Side chain substitutions in a nanobody against a PepSY domain-containing protein

The target was a PepSY domain-containing protein from Sulfolobaceae: MDEEIKSITISTLKKLIGDFDINTLEIKFYQSFKDRYDIYGKFQNKDGVYEFAISVDKKGNIKRDHVNLITPRKVIDEIDKKVHSE

The starting binder was a nanobody of 124 residues: QWQLVESGGGLVQAGGSLRLSCTASGRTSRIGATGWYRQTAGNEREWVAYILSDGGTLYADSVKGRFTISRDNAKNTVYLQMNSLKPEDTAVYYCAALWRSSDPEHRGQIAYSWGQGTPVTVSS

Modelled complex:
Amino acid sequence: MDEEIKSITISTLKKLIGDFDINTLEIKFYQSFKDRYDIYGKFQNKDGVYEFAISVDKKGNIKRDHVNLITPRKVIDEIDKKVHSE
Amino acid sequence: QWQLVESGGGLVQAGGSLRLSCTASGRTSRIGATGWYRQTAGNEREWVAYILSDGGTLYADSVKGRFTISRDNAKNTVYLQMNSLKPEDTAVYYCAALWRSSDPEHRGQIAYSWGQGTPVTVSS
Repeated sequence: MDEEIKSITISTLKKLIGDFDINTLEIKFYQSFKDRYDIYGKFQNKDGVYEFAISVDKKGNIKRDHVNLITPRKVIDEIDKKVHSE
Repeated sequence: QWQLVESGGGLVQAGGSLRLSCTASGRTSRIGATGWYRQTAGNEREWVAYILSDGGTLYADSVKGRFTISRDNAKNTVYLQMNSLKPEDTAVYYCAALWRSSDPEHRGQIAYSWGQGTPVTVSS
């Protein structure tokens, strides 16, 4: 839907954490201000689920870079194993 | 479906110990994992420890060897024993129950249920 926000998010996250699974990217909320974008969401890579809150100004500078692993991969695998056994 | 209540937080000197409790009530059978998270002022939540349905445990590197997670199934309670506490352990500690969402809008996502939080302050 908003390809500019998606592009900014992907490029910013690659700078911060490296490669990740773009198909798992979920932008939960964003706001466009006069001077910046504030973007919140989740994504996954081999380590697990990450939650992020980033701010990028209109010149491309990163003003907020909170990116945290919130769920390790081993936990995801165990949750998925329980789903199959039920 | 379920509710989580934390307890056991408080003020403790560096080097001390605390035991946090998380009691679940309601329909807990769908919970895939229970864990502890913590959040310091101005920062995002970080995971601390998990206990898995098979009894396996995981710890964040920053707490490994100092914290122990355990479960009492008869009481529907998960414990976090925190030893050798450091000022950097100061945070609000949250119990979390994790499960795979079956909601069509959120299919494939990990769902989180949070307790109210229990503050822990470690003074030097």

The site centered on target residues H66 to P72, in strand structure, and the helical stretch from K74 to K82, with T24, E26, K42 and Q44 among the other residues involved. The binder's framework met the strand through Y37, E44 and W47, while all three of its variable loops (CDR1, CDR2 and CDR3) reached the helix. Numbering runs sequentially along each chain and follows no antibody scheme. Every structure and effect described here was computed, not measured.

The first design changed Q to L at position 109 in CDR3, where the glutamine had only grazed target E26. The predicted effect on binding was favorable. The leucine rested against target T24 and E26, probably covering their carbon atoms, since even polar side chains offer some nonpolar surface. This design became the current lead.

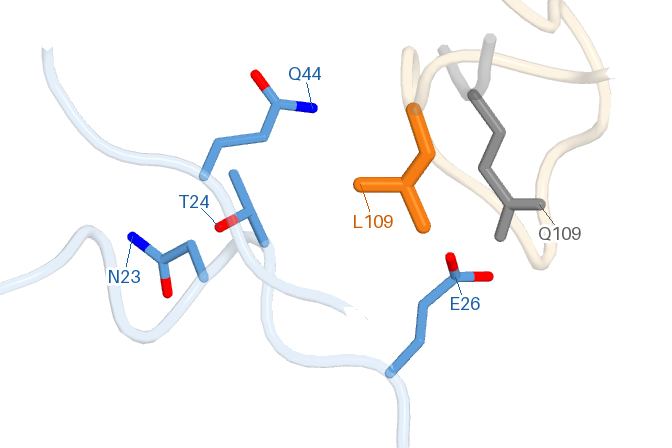
Q to L at position 109, with the old side chain gray, the new one orange, and target N23, T24, E26 and Q44 blue. Only one of the repeated predictions is pictured each time, with dashes for its possible hydrogen bonds; the description keeps to bonds found in a majority of the models.

Next came L to I at position 52, a CDR2 residue lying against target E78. Binding was predicted to be equivalent to that of the current lead, which stayed in place. The isoleucine still met E78, although binder S53 lost its hydrogen bonds to that residue. The two isomers apparently served about equally well.

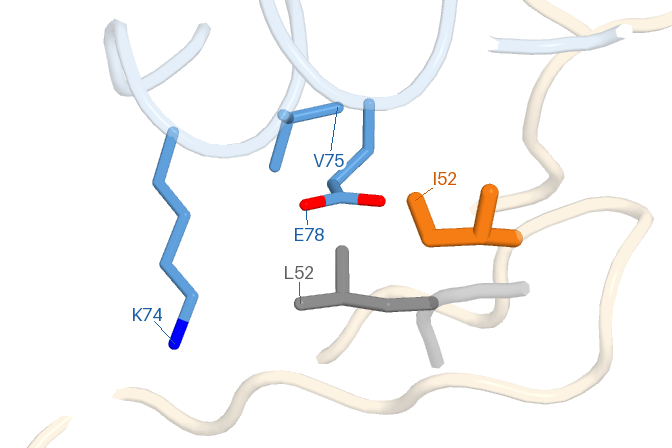
L to I at position 52, beside target K74, V75 and E78.

In CDR1, A to I at position 33 enlarged a side chain that sat against target I79. The variant was expected to bind far worse. It could not be placed reliably on the target, so its contacts were unknown, but a branched side chain may have been too bulky for a space that suited a methyl group.

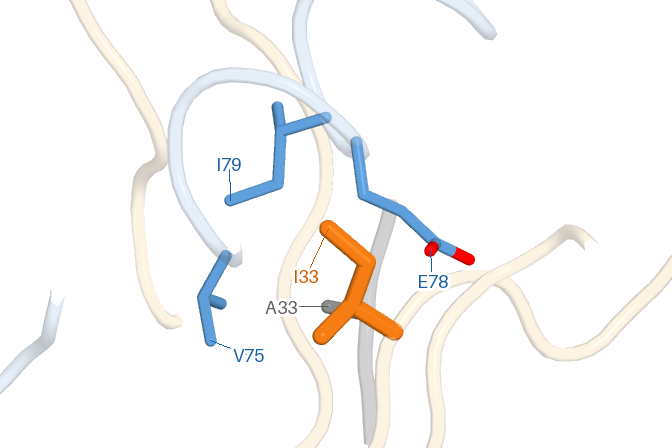
A to I at position 33, overlaid on the earlier design's pose near target V75, E78 and I79.

Two CDR3 substitutions came together, S to T at position 102 and L to Q at position 109. The serine had no lasting contact, while the leucine touched target T24 and E26. The modelled interaction lost strength, and no dependable structure emerged. Undoing the earlier gain at position 109 was a plausible cause, though the threonine was never tested alone.

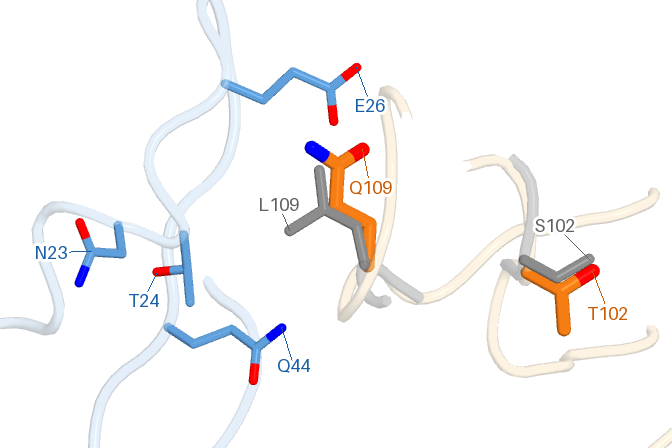
L to Q at position 109 and S to T at position 102, with target N23, T24, E26 and Q44.

In CDR2, S to K at position 53 was paired with L to Q at position 58. The serine had hydrogen bonded to target E78, and the leucine had lain against target P72 and K74. Against the current lead, the variant was predicted to bind more weakly. Its placement was uncertain, and disturbing either set of contacts could have been responsible.

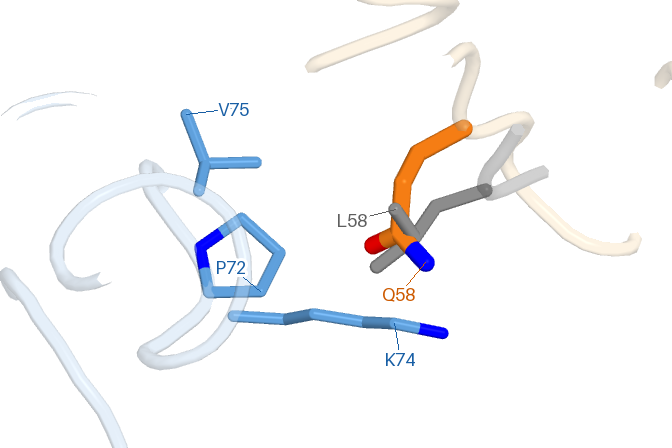
L to Q at position 58, near target P72, K74 and V75.

Another design combined I to W at position 31 with Y to M at position 50. Binder I31 had made a backbone hydrogen bond to target K82, while the tyrosine had bonded to the backbone of target I70 and leaned on P72 and V75. In silico, this looked like a downgrade. With no trustworthy pose and two substitutions, the loss could not be assigned to either.

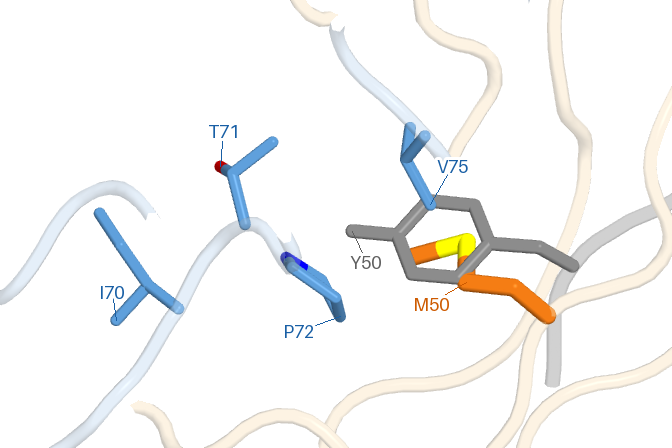
Y to M at position 50, with target I70, T71, P72 and V75.

R to Y at position 100 replaced a CDR3 arginine that formed a salt bridge with target D80. The computed effect was unfavorable for binding. The tyrosine hydrogen bonded to D80 and touched target I79, D80 and V83, while binder S53 and L98 lost contacts elsewhere. The added packing probably could not make up for the missing charge pair.

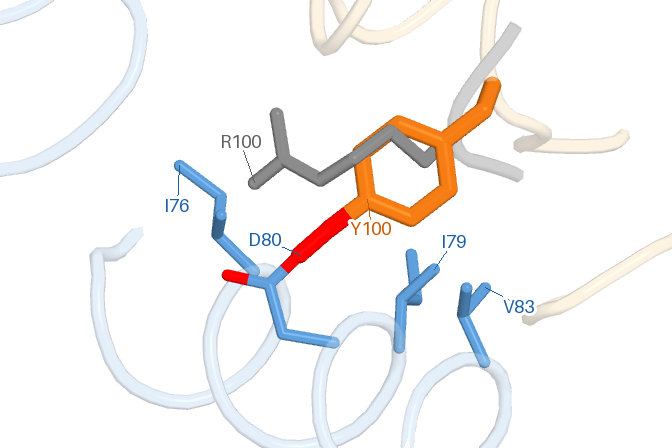
R to Y at position 100, among target I76, I79, D80 and V83.

L to G at position 109 removed the side chain resting on target T24 and E26. Predicted binding was worse than for the current lead. The glycine made no persistent contact, and binder E44 also lost its hold on target H66. Together with the glutamine result, this suggested that leucine's nonpolar bulk was useful in itself.

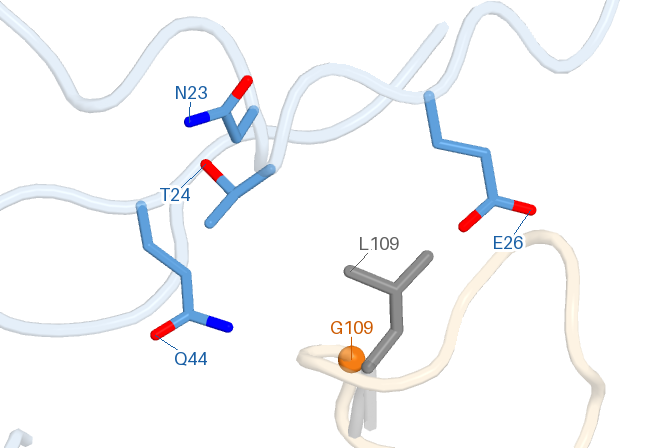
L to G at position 109, near target N23, T24, E26 and Q44.

Y to E at position 112 altered a CDR3 residue that lay against target K42 and hydrogen bonded to target T71. The variant was expected to bind less well. The glutamate formed a salt bridge with K42, but its bond to T71 was gone, as was one from binder Y37. A charge pair, which costs both partners some hydration, seemed a poor exchange here for the ring and its hydroxyl.

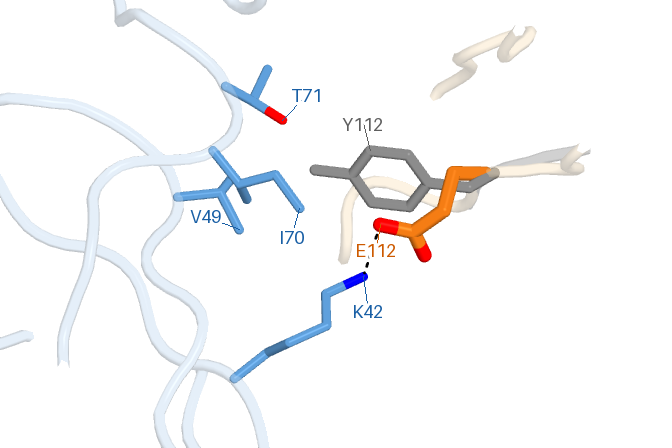
Y to E at position 112, with target K42, V49, I70 and T71.

Y to K at position 50 replaced the ring that covered target P72 and V75 and bonded to the I70 backbone. The modelled interaction lost a great deal of strength. No reliable pose was found, but a flexible, charged side chain was probably ill suited to this nonpolar patch.

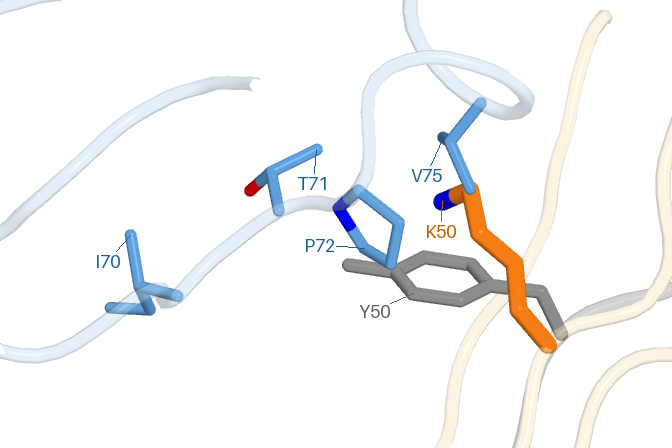
Y to K at position 50, overlaid on the earlier design's pose beside target I70, T71, P72 and V75.

G to L at position 32 added a side chain where CDR1 had only brushed target E78, I79 and K82. The variant and the current lead were predicted to bind about the same. The leucine met I79 and binder D54 gained a salt bridge with K82, but binder I31 lost its backbone bond to that lysine. These and other shifts may have cancelled out.

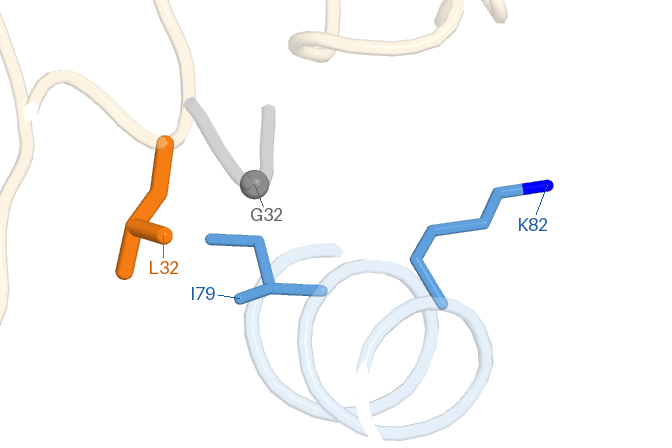
G to L at position 32, near target I79 and K82.

G to M at position 32 replaced the same lightly engaged glycine. The computation made this look like a wash. The methionine reached target I79 and V83, while binder I31 again lost its bond to target K82. There seemed to be room for a side chain here but no net benefit, and the glycine stayed.

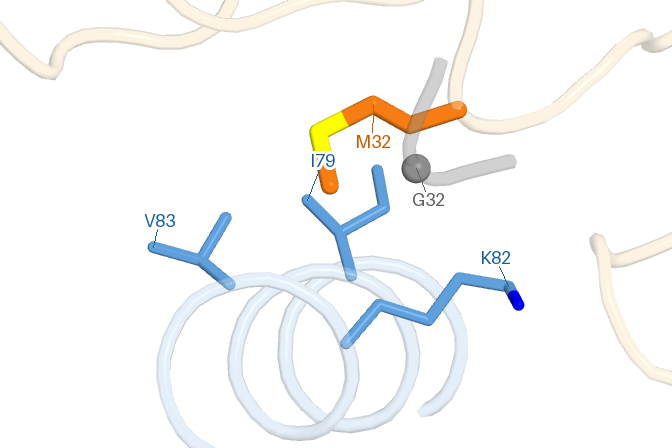
G to M at position 32, near target I79, K82 and V83.

H to Y at position 106 came with G to R at position 108, both in CDR3. The histidine had skimmed target E26, and the glycine had no regular partner. The predicted effect was favorable for binding. The arginine lay against target N23 and made a backbone hydrogen bond to target Q44, whereas the tyrosine held no stable contact. Elsewhere, binder R30 gained a salt bridge with target E86. Neither substitution was tested alone, so the credit belonged to the pair, and both entered the current lead.

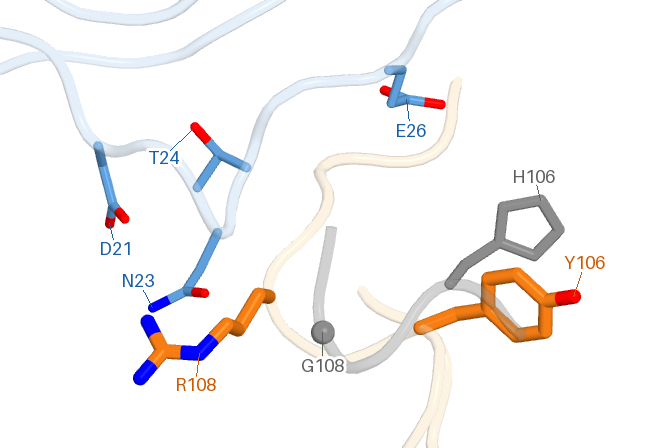
G to R at position 108 and H to Y at position 106, with target D21, N23, T24 and E26.

D to S at position 54 removed a negative charge in CDR2 that sat close to another on target E78. Binding was predicted to be equivalent. The serine hydrogen bonded to E78, while binder E44 lost its bond to target H66. The repulsion may have cost little to begin with, and the aspartate was retained.

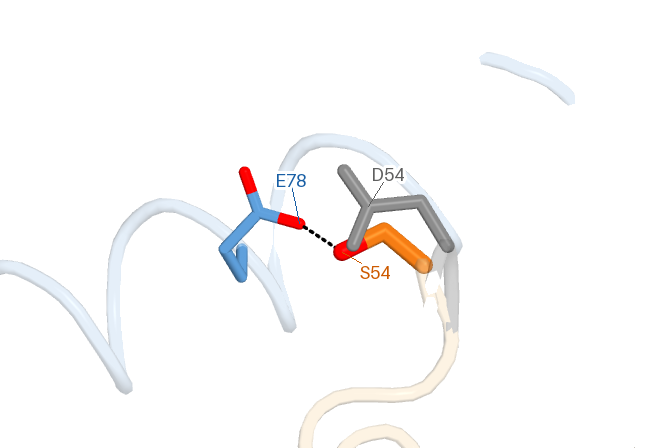
D to S at position 54, beside target E78.

L to F at position 52 replaced a leucine that by then touched both V75 and E78 of the target. The variant was expected to bind better, and it became the current lead. The phenylalanine met the same two residues and some contacts elsewhere disappeared, so the contacts alone did not explain the gain. Perhaps a broad ring covered the helix more fully than leucine or isoleucine could.

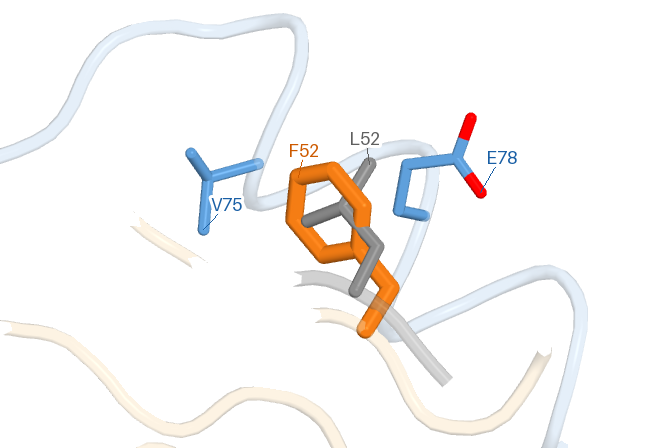
L to F at position 52, against target V75 and E78.

I to L at position 31 was combined with S to G at position 53. In the current lead, the isoleucine had no consistent contact and the serine only just reached target K82. The modelled interaction weakened sharply, and the binder could not be positioned with confidence. Such sparse contacts did not account for the loss, although either substitution might have altered the shape of its loop.

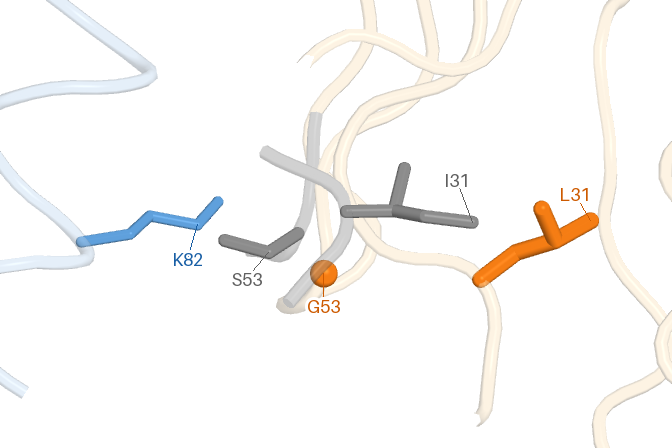
S to G at position 53 and I to L at position 31, with target K82.

Y to Q at position 50 put an amide in place of the ring that engaged target I70, P72 and V75. Compared with the current lead, the variant was predicted to bind more weakly. The glutamine kept only the V75 contact, and binder Y37 also lost its bond to the I70 backbone. As the other variants here had suggested, tyrosine probably suited this spot by supplying both packing and a well placed hydroxyl.

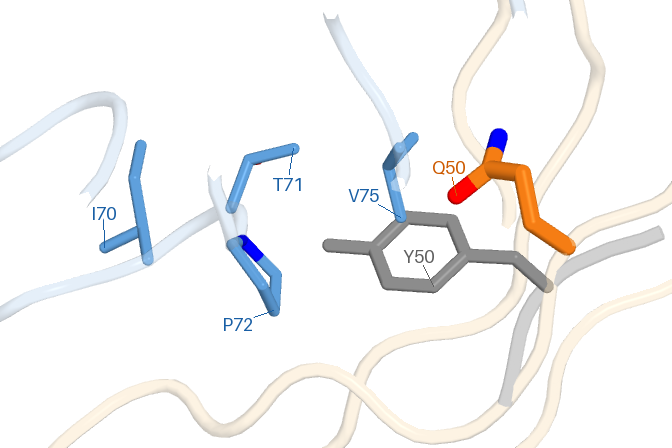
Y to Q at position 50, with target I70, T71, P72 and V75.

W to F at position 99 shrank a CDR3 aromatic residue that had no sustained contact with the target. In silico, binding looked essentially unchanged, and the substitution was not kept. The phenylalanine only grazed target I79, so neither ring appeared to contribute much directly.

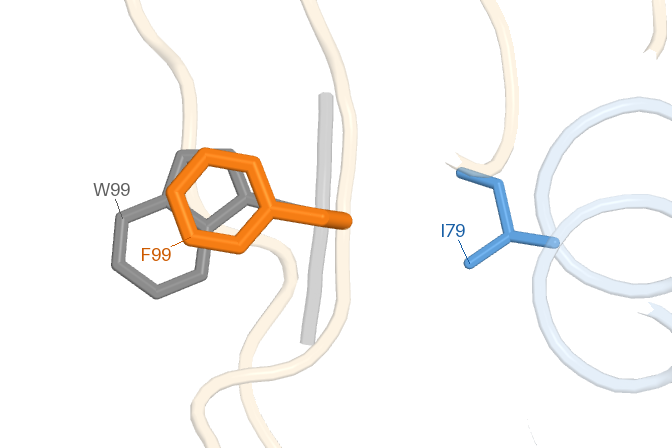
W to F at position 99, near target I79.

A to M at position 33 lengthened the small side chain next to target I79. The computed effect was strongly unfavorable for binding, even though the methionine touched target E78 as well as I79. Since branched isoleucine and flexible methionine both fared badly, size was the likely problem, with the extra bulk perhaps keeping the helix from seating closely.

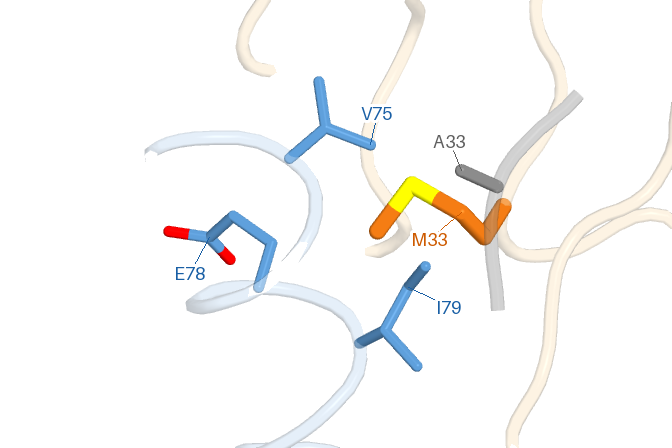
A to M at position 33, among target V75, E78 and I79.

The best design overall carried L to F at position 52, H to Y at position 106, G to R at position 108 and Q to L at position 109. It was predicted to bind far better than the starting nanobody, with moderate confidence in the modelled interface.

Its sequence was: QWQLVESGGGLVQAGGSLRLSCTASGRTSRIGATGWYRQTAGNEREWVAYIFSDGGTLYADSVKGRFTISRDNAKNTVYLQMNSLKPEDTAVYYCAALWRSSDPEYRRLIAYSWGQGTPVTVSS

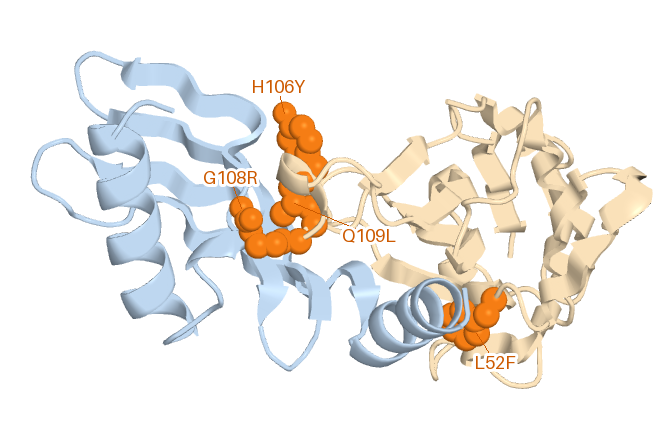
The whole final complex, with the target pale blue, the binder pale orange and the side chains that differ from the start as orange spheres.

Overall, the predictions favored a binder that covered the target from I70 to I79 with aromatic and nonpolar side chains of suitable size. That meant tyrosine at position 50 for the target's I70 backbone, P72 and V75, phenylalanine at position 52 over target V75 and E78, and a small alanine at position 33 against target I79. Binder Y37 and W47 supported this patch, though neither was varied. In CDR3, the predictions favored arginine at position 100 opposite target D80, tyrosine at position 112 by target K42 and T71, and leucine at position 109 on target T24 and E26. Binder Y106 and R108 were favored as a pair, with the arginine reaching target N23 and Q44.

The substitutions tried at binder positions 32, 54 and 99 made little predicted difference. The choices to avoid, as far as the predictions went, were bulk at position 33, polar or charged replacements for the tyrosines at positions 50 and 112, and giving up the charge at position 100 or the leucine at position 109. Positions 31, 53 and 58 also called for caution, although they were changed only in paired substitutions.